# Fitting a minibinder to a mixed surface on VapC

A protein surface that mixes charged groups, nonpolar side chains and exposed backbone poses a chemical problem: a partner must cover the nonpolar parts while replacing the water it strips from the polar ones. The tRNA(fMet)-specific endonuclease VapC from Methanosarcinales presents such a site, here approached with a helical, 71-residue minibinder. All structures and binding changes described are predictions of a computational model, not experimental observations.

Target sequence: MKLDDFNLSENIFIDANIFIYVSQSEPMYGRACIDFLERVEYMEIKAITTPVVLNEVSYKLLIAKAGELLDTDRFWKIHEELKDQKFIKTCYGIVEEFREYIGTLCGLRVEDVRVNDFTRSVDLGYEFGLITTDSYHVAVMERLGIKHIATNDSDFERVDFVEVWDPQYWT

Starting binder: GEEEELVTLAEKIRRGKSGEDLTPEELEEHKRLKRKYKEEKWALLKALIQFVIDQGPNVTPESAKAFLRSQ

Predicted structure:
């Protein structure tokens, strides 16, 4: 289903790619993500995410900022330069902005992840053929009774109780 | 006044971040107040949001007033 069409009072889980598309101004998906997150900002949508999602976004923002400043996309070079404390502190500006931004999303609840979510995620990953990060999100959704996820990742369609809300424009 | 509006805003932010439902009237008031302070006093709104995050369920009208008076 299209993310723009989500208009339910039920909680929706926000996957990392929604935040990443907004922060990177992605031309194809960014508009739908911006519009969706504005509805979360003003509590028109009740949304849930986890520290696992926030950490994934933070890592990708840090790496992208470092690559931008170094004018490279070479992963090992970026990681080597991030060992310099002055350089990584500079790059952390984008992560601090993200933390501030998350705070402004007044309809967003950040739920703790539990040990049992990990244990359950292994079974769900095996059952539905999901990579570990995705199965972790599904485990949290199952525990919280959440069936809606905002993501561009079609792999979540494999999960029988999950409804995927995709930021892609179809026309 | 401003203090009363910001105390109201802090309570609605706390409720939203804890997943509580707001009535349509409460949602419209939240949107109006948040837009107002986002445009007029962004630094104060950011500080208020951080206070709500830090205090979580301990946000009360009294604690919000005390915070605002310390700003």
């Amino acid at each position: 289903m299209k993310l723009d069409d989500f208009n339910l009072s039920e909680n929706i889980f926000i996957d990392a790619n929604i935040f990443i598309y907004v922060s990177q101004s992605e031309p194809m998906y960014g508009r739908a993500c911006i519009d969706f997150l504005e509805r979360v900002e003003y509590m028109e949508i009740k949304a849930i995410t986890t520290p696992v999602v926030l950490n994934e976004v933070s890592y990708k923002l840090l790496i992208a900022k470092a690559g931008e400043l170094l004018d490279t996309d070479r992963f090992w070079k970026i990681h080597e330069e991030l060992k310099d404390q002055k350089f990584i502190k500079t790059c952390y500006g984008i992560v601090e902005e993200f933390r501030e931004y998350i705070g402004t999303l007044c309809g967003l609840r950040v739920e703790d992840v539990r040990v049992n979510d990990f244990t359950r995620s292994v079974d769900l990953g095996y059952e539905f053929g999901l990579i570990t990060t995705d199965s972790y999100h599904v485990a949290v959704m199952e525990r919280l009774g959440i069936k809606h996820i905002a993501t561009n990742d079609s792999d979540f369609e494999r999960v029988d109780f999950v409804e995927v809300w995709d930021p892609q424009y179809w026309t | 006044g401003e203090e009363e509006e910001l105390v109201t805003l802090a309570e609605k932010i706390r409720r939203g971040k804890s997943g509580e439902d707001l009535t349509p009237e409460e949602l419209e008031e939240h949107k109006r107040l948040k837009r107002k302070y986002k445009e007029e006093k962004w630094a104060l709104l950011k500080a208020l949001i951080q206070f709500v995050i830090d205090q979580g369920p301990n946000v009360t009208p009294e604690s919000a007033k005390a915070f605002l008076r310390s700003q």

Initially, the binder's first helix meets the target around Gly103 and Cys106. Its second helix lies along target Glu41 to Glu44, and its third reaches target Glu100, Gly103 and Thr104. Every substitution is in the binder, and each candidate is built from and compared with the working design, the best so far.

## Lys17Arg and Lys38Arg

Lys17Arg with Lys38Arg is likely to be strongly detrimental to binding. Lys17, in the first helix, hydrogen bonds to the backbone of target Ile102, Gly103 and Leu105, while Lys38, in the second, forms a salt bridge with target Glu41. Arginine preserves the charge, so its broader tip may be the difficulty, but the candidate has no reliable pose to inspect.

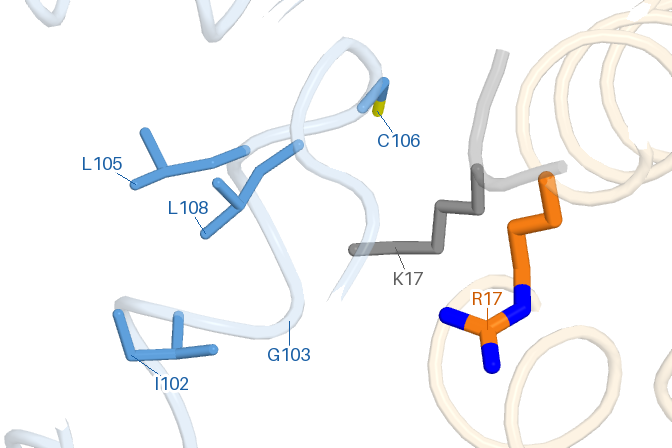
Lys17Arg, overlaid on the earlier pose near target Ile102, Gly103 and Leu105, with the old side chain gray, the new one orange and target residues blue. Here and below, any dashes link polar atoms that lie close in one sampled model; some don't hold up in repeat predictions, and the text doesn't count them.

## Asp21Arg and Lys46Leu

With Asp21Arg and Lys46Leu, predicted affinity decreases. The binder's loop residue Asp21 pairs with target Lys46, and the binder's own Lys46 pairs with target Glu100. Reversing one charge and removing the other presumably forfeits both salt bridges, although the new arrangement is uncertain.

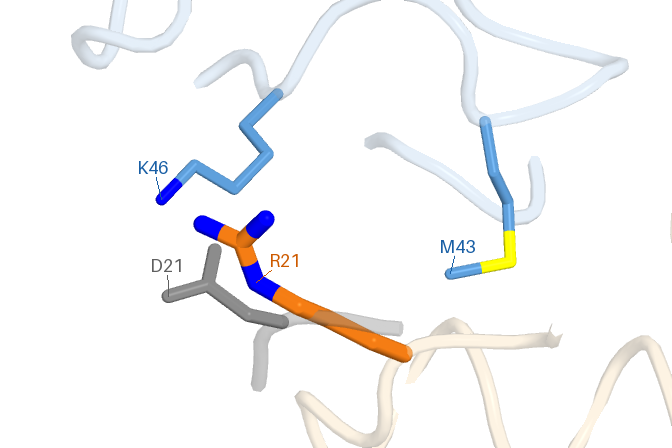
Asp21Arg beside target Met43 and Lys46.

## Lys17Gln and His30Arg

Modelled with the target, the Lys17Gln and His30Arg variant seems a much weaker binder. Glutamine lacks the charged amine that lysine offers the target backbone. Arginine replaces a second-helix ring resting on target Tyr42, Met43 and Cys106. Either could be costly, and no dependable pose distinguishes them.

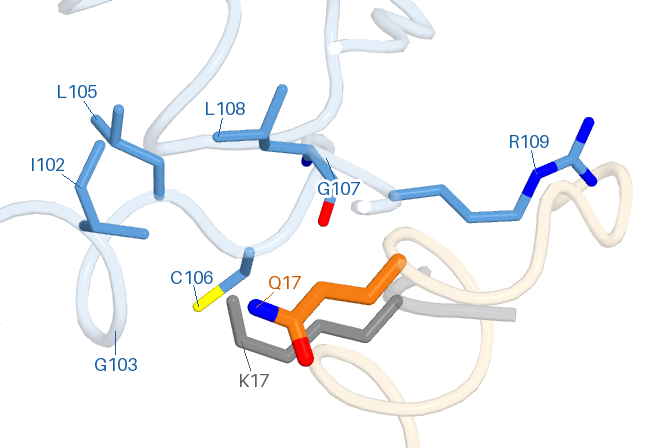
Lys17Gln, superimposed on the earlier pose near target Ile102, Gly103, Leu105 and Cys106.

## Ser18Asn and His30Tyr

What Ser18Asn and His30Tyr do, in the model, is greatly boost binding. Tyr30 keeps histidine's packing against target Tyr42, Met43 and Cys106 and adds a hydrogen bond to the backbone of target Glu41, although binder Lys34 loses its own bond there. Asn18 gives up serine's backbone hydrogen bond to target Arg109. A ring that both covers nonpolar surface and satisfies a polar group is the likelier benefit, but it is not tested alone. Both substitutions enter the working design.

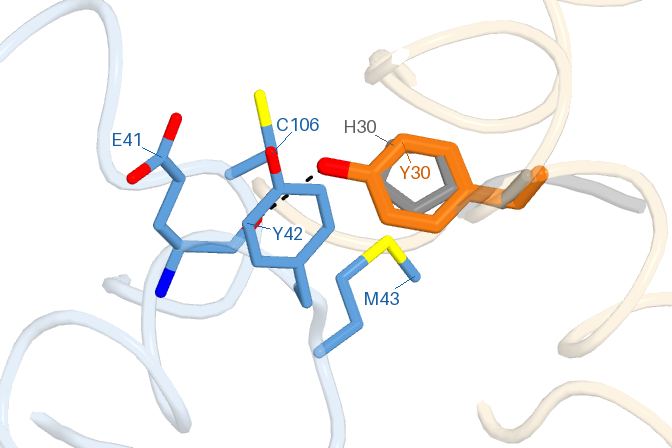
His30Tyr among target Glu41, Tyr42, Met43 and Cys106.

## Gly19Arg and Lys34Arg

Gly19Arg with Lys34Arg is expected to harm binding severely. Loop residue Gly19 lies near target Lys46 and Arg109, where another positive charge could be repelled. Lys34, in the second helix, links target Glu41, Tyr42 and the Thr104 backbone. How either arginine sits remains unresolved.

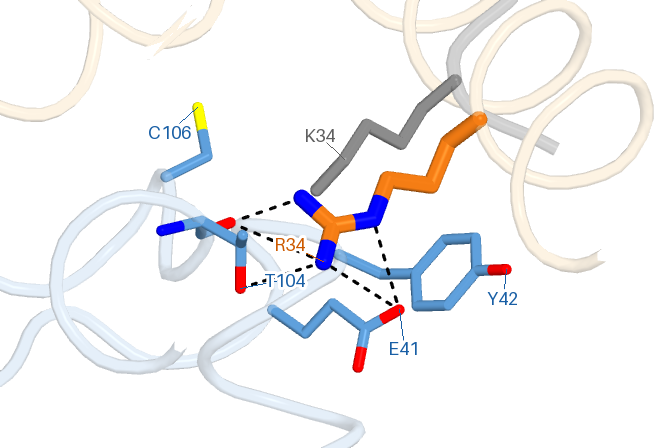
Lys34Arg near target Glu41, Tyr42 and Thr104.

## Leu27Lys and Lys38Phe

Leu27Lys and Lys38Phe lower predicted affinity sharply. The pair puts a charge where second-helix Leu27 covers target Met43, and a nonpolar ring where Lys38 pairs with target Glu41. Both look chemically mismatched, though the model finds no trustworthy pose.

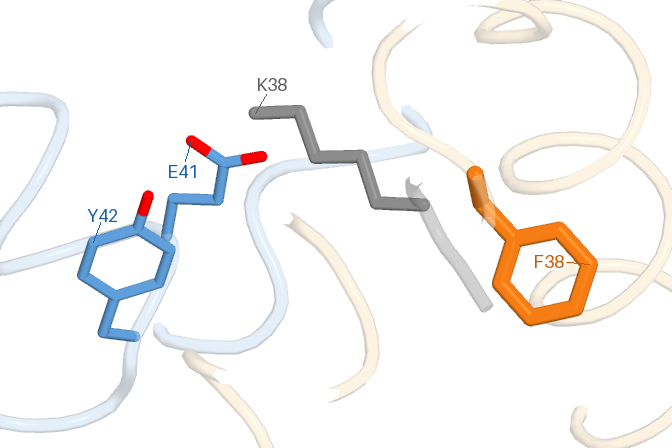
Lys38Phe beside target Glu41 and Tyr42.

## Lys12Tyr and Lys34Tyr

The Lys12Tyr and Lys34Tyr variant appears a much stronger binder in the model. Tyr34 exchanges lysine's salt bridge to target Glu41 for a hydrogen bond, loses the bond to the target Thr104 backbone, and packs against target Glu41 and Tyr42. A broad ring with a polar tip may suit these neighbours better than a flexible charge. Position 12, in the first helix, only grazes target Met43 before and after, though an indirect contribution is possible. Both tyrosines are carried forward.

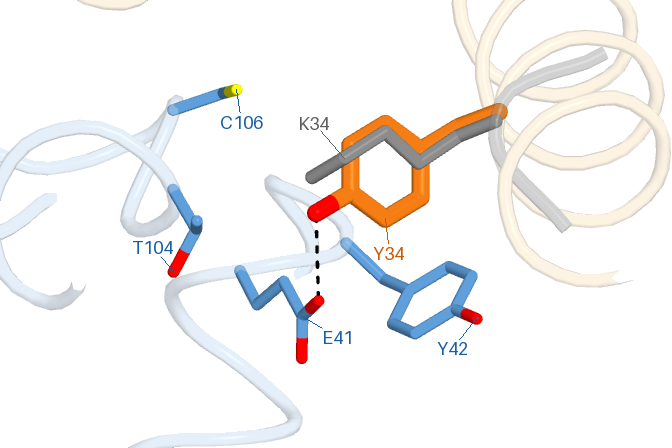
Lys34Tyr with target Glu41, Tyr42, Thr104 and Cys106.

## Leu22Glu and Lys38Met

Leu22Glu and Lys38Met greatly reduce computed binding. Loop residue Leu22 covers target Met43, whereas glutamate scarcely reaches it. Methionine resembles lysine in shape but cannot form the salt bridge with target Glu41. Either loss could account for the decline.

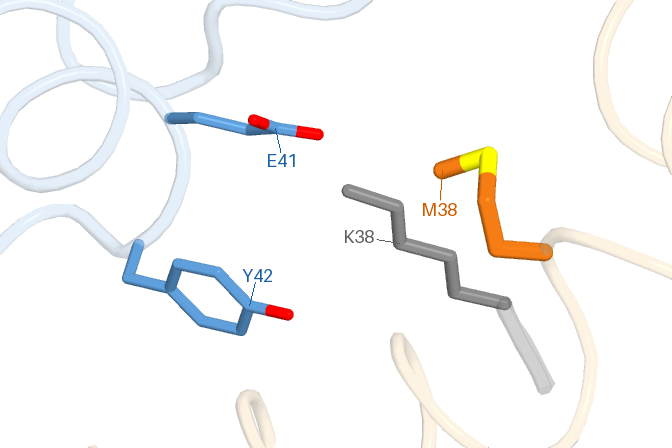
Lys38Met near target Glu41 and Tyr42.

## Leu22His and Leu27Phe

Leu22His with Leu27Phe is likely to be highly unfavorable for binding. Both rings still contact target Met43, as the leucines do, and Phe27 also reaches target Glu44. The contacts do not explain the result; perhaps leucine simply fits the methionine better.

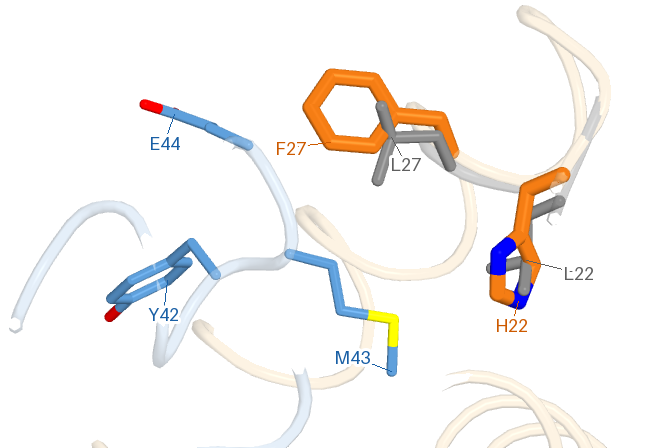
Leu22His and Leu27Phe around target Tyr42, Met43 and Glu44.

## Leu27Phe and Ile53Val

With Leu27Phe and Ile53Val, predicted affinity falls. Phe27 again extends to target Glu44, and binder Lys31 stops packing there, suggesting that the ring crowds its neighbour. Third-helix position 53 stays marginal to target Gly103. The smaller penalty than in the preceding candidate hints that His22 adds a cost of its own.

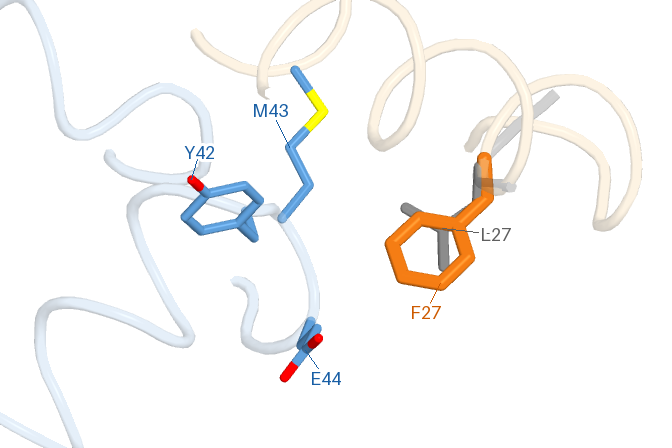
Leu27Phe beside target Tyr42, Met43 and Glu44.

## Tyr30His and Tyr34Lys

The modelled Tyr30His and Tyr34Lys variant seems a far weaker binder. His30 loses the hydrogen bond to the target Glu41 backbone, while Lys34 recovers its original contacts, including the salt bridge. Because Tyr12 and Asn18 remain, this reversal supports the importance of the second-helix tyrosines as a pair, without dividing the credit.

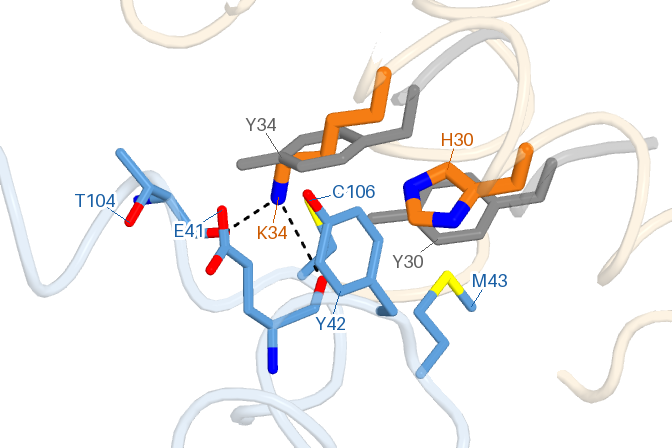
Tyr30His and Tyr34Lys near target Glu41, Tyr42, Met43, Thr104 and Cys106.

## Tyr12Phe and Ile13Val

Tyr12Phe and Ile13Val leave predicted binding about as it was. Phe12 remains peripheral to target Met43, and Val13 packs against target Cys106 as isoleucine does. The lost hydroxyl and methyl groups appear dispensable, but the working design is retained.

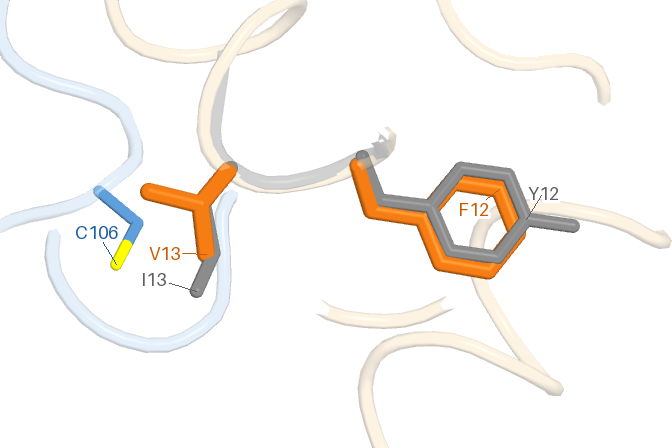
Tyr12Phe and Ile13Val with target Cys106.

## Gly16Trp and Leu22Ile

Gly16Trp with Leu22Ile is predicted to be very damaging to binding. Where first-helix glycine hardly meets the target, tryptophan packs against its Met43, Lys46 and Gly107 and hydrogen bonds to its backbone. However, Ile22 loses hold of target Met43, and binder Lys17 shifts from target Gly103 toward Leu105 and Leu108, losing its backbone bond to Cys106. The new contacts apparently displace more valuable ones.

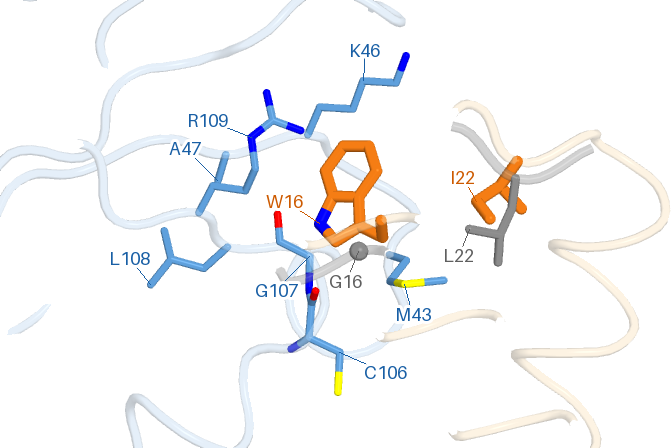
Gly16Trp and Leu22Ile near target Met43, Lys46, Cys106 and Gly107.

## Lys17Phe and Tyr34Arg

Lys17Phe and Tyr34Arg cause a large drop in computed affinity. Phe17 keeps only its packing on target Cys106, losing the hydrogen bonds to target Gly103 and Cys106. Arg34 forms a salt bridge with target Glu41 and bonds to the target Thr104 backbone, but any benefit fails to offset the losses.

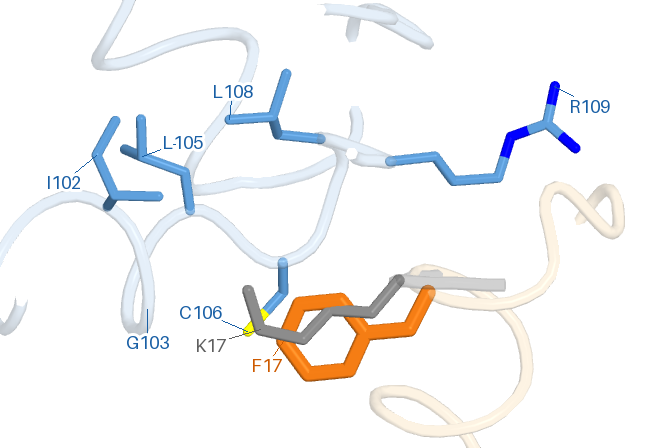
Lys17Phe near target Ile102, Gly103, Leu105 and Cys106.

## Gly16Trp and Ile49Ser

In the model, the Gly16Trp and Ile49Ser variant looks a much poorer binder. Trp16 again contacts target Met43, Lys46 and Gly107, and binder Lys17 shifts as before, which implicates the tryptophan in that movement. In the third helix, Ser49 hydrogen bonds to the target Gly103 backbone but surrenders isoleucine's packing over target Gly103 and Thr104.

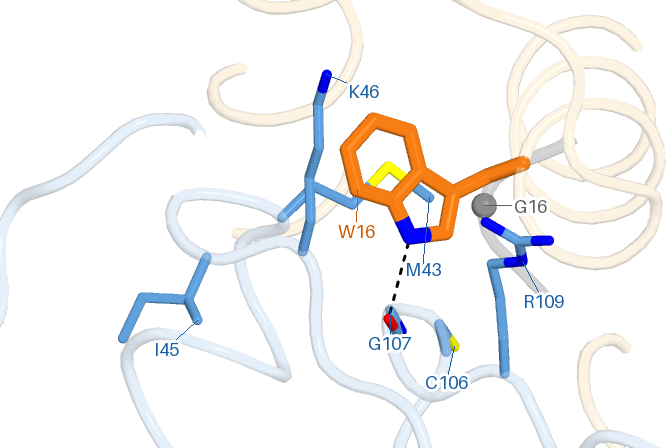
Gly16Trp beside target Met43, Lys46, Cys106 and Gly107.

## Lys17Phe and Phe67Tyr

Lys17Phe and Phe67Tyr reduce predicted binding. Phe17 retains the packing and backbone bond with target Cys106, but its side chain cannot donate a hydrogen bond to target Gly103. Position 67, in the fourth helix, makes no lasting target contact in either form, so losing Lys17 is the more plausible cause.

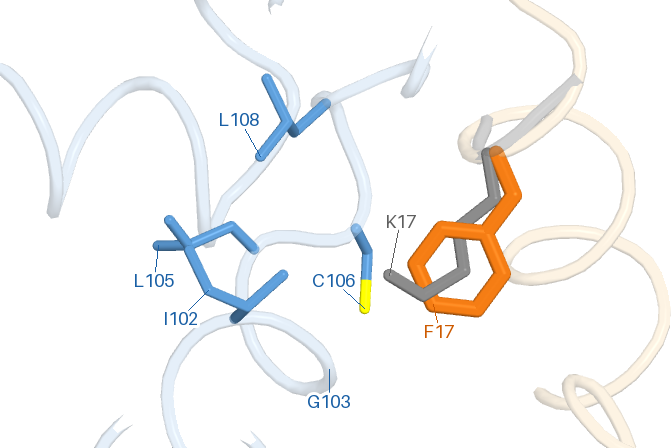
Lys17Phe with target Ile102, Gly103, Leu105 and Cys106.

## The resulting design

The best design overall carries Lys12Tyr, Ser18Asn, His30Tyr and Lys34Tyr. It is predicted to bind far better than the starting binder, and its interface is modelled with confidence.

Final binder: GEEEELVTLAEYIRRGKNGEDLTPEELEEYKRLYRKYKEEKWALLKALIQFVIDQGPNVTPESAKAFLRSQ

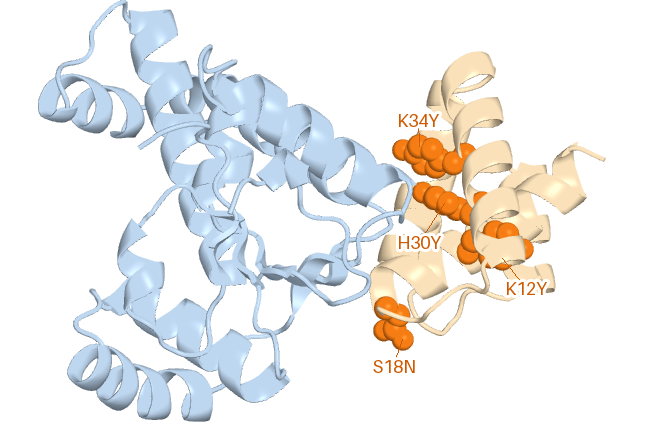
The final complex, with the target pale blue, the binder pale orange and side chains that differ from the start as orange spheres.

## What this target asks of a binder

The predictions favor tyrosines at binder positions 30 and 34, where rings cover target Tyr42 and its neighbours while hydrogen bonding to target Glu41. They also favor lysine at 17, facing the target backbone near Gly103, and at 38, facing target Glu41. Every candidate replacing either lysine fares worse, even with arginine, though always alongside a second substitution.

Around this core, the model prefers leucines at binder positions 22 and 27 against target Met43, and isoleucine at 49 over target Gly103 and Thr104. Binder Asp21 and Lys46 are best left paired with target Lys46 and Glu100, respectively. Binder position 13 accepts isoleucine or valine against target Cys106, and position 12 accepts tyrosine or phenylalanine.

The changes to avoid, on these predictions, are charges or rings in place of the leucines, arginine at binder position 34, and bulky replacements for binder Gly16 or Gly19. At this site, an added contact seems of little use if it unseats one that already fits.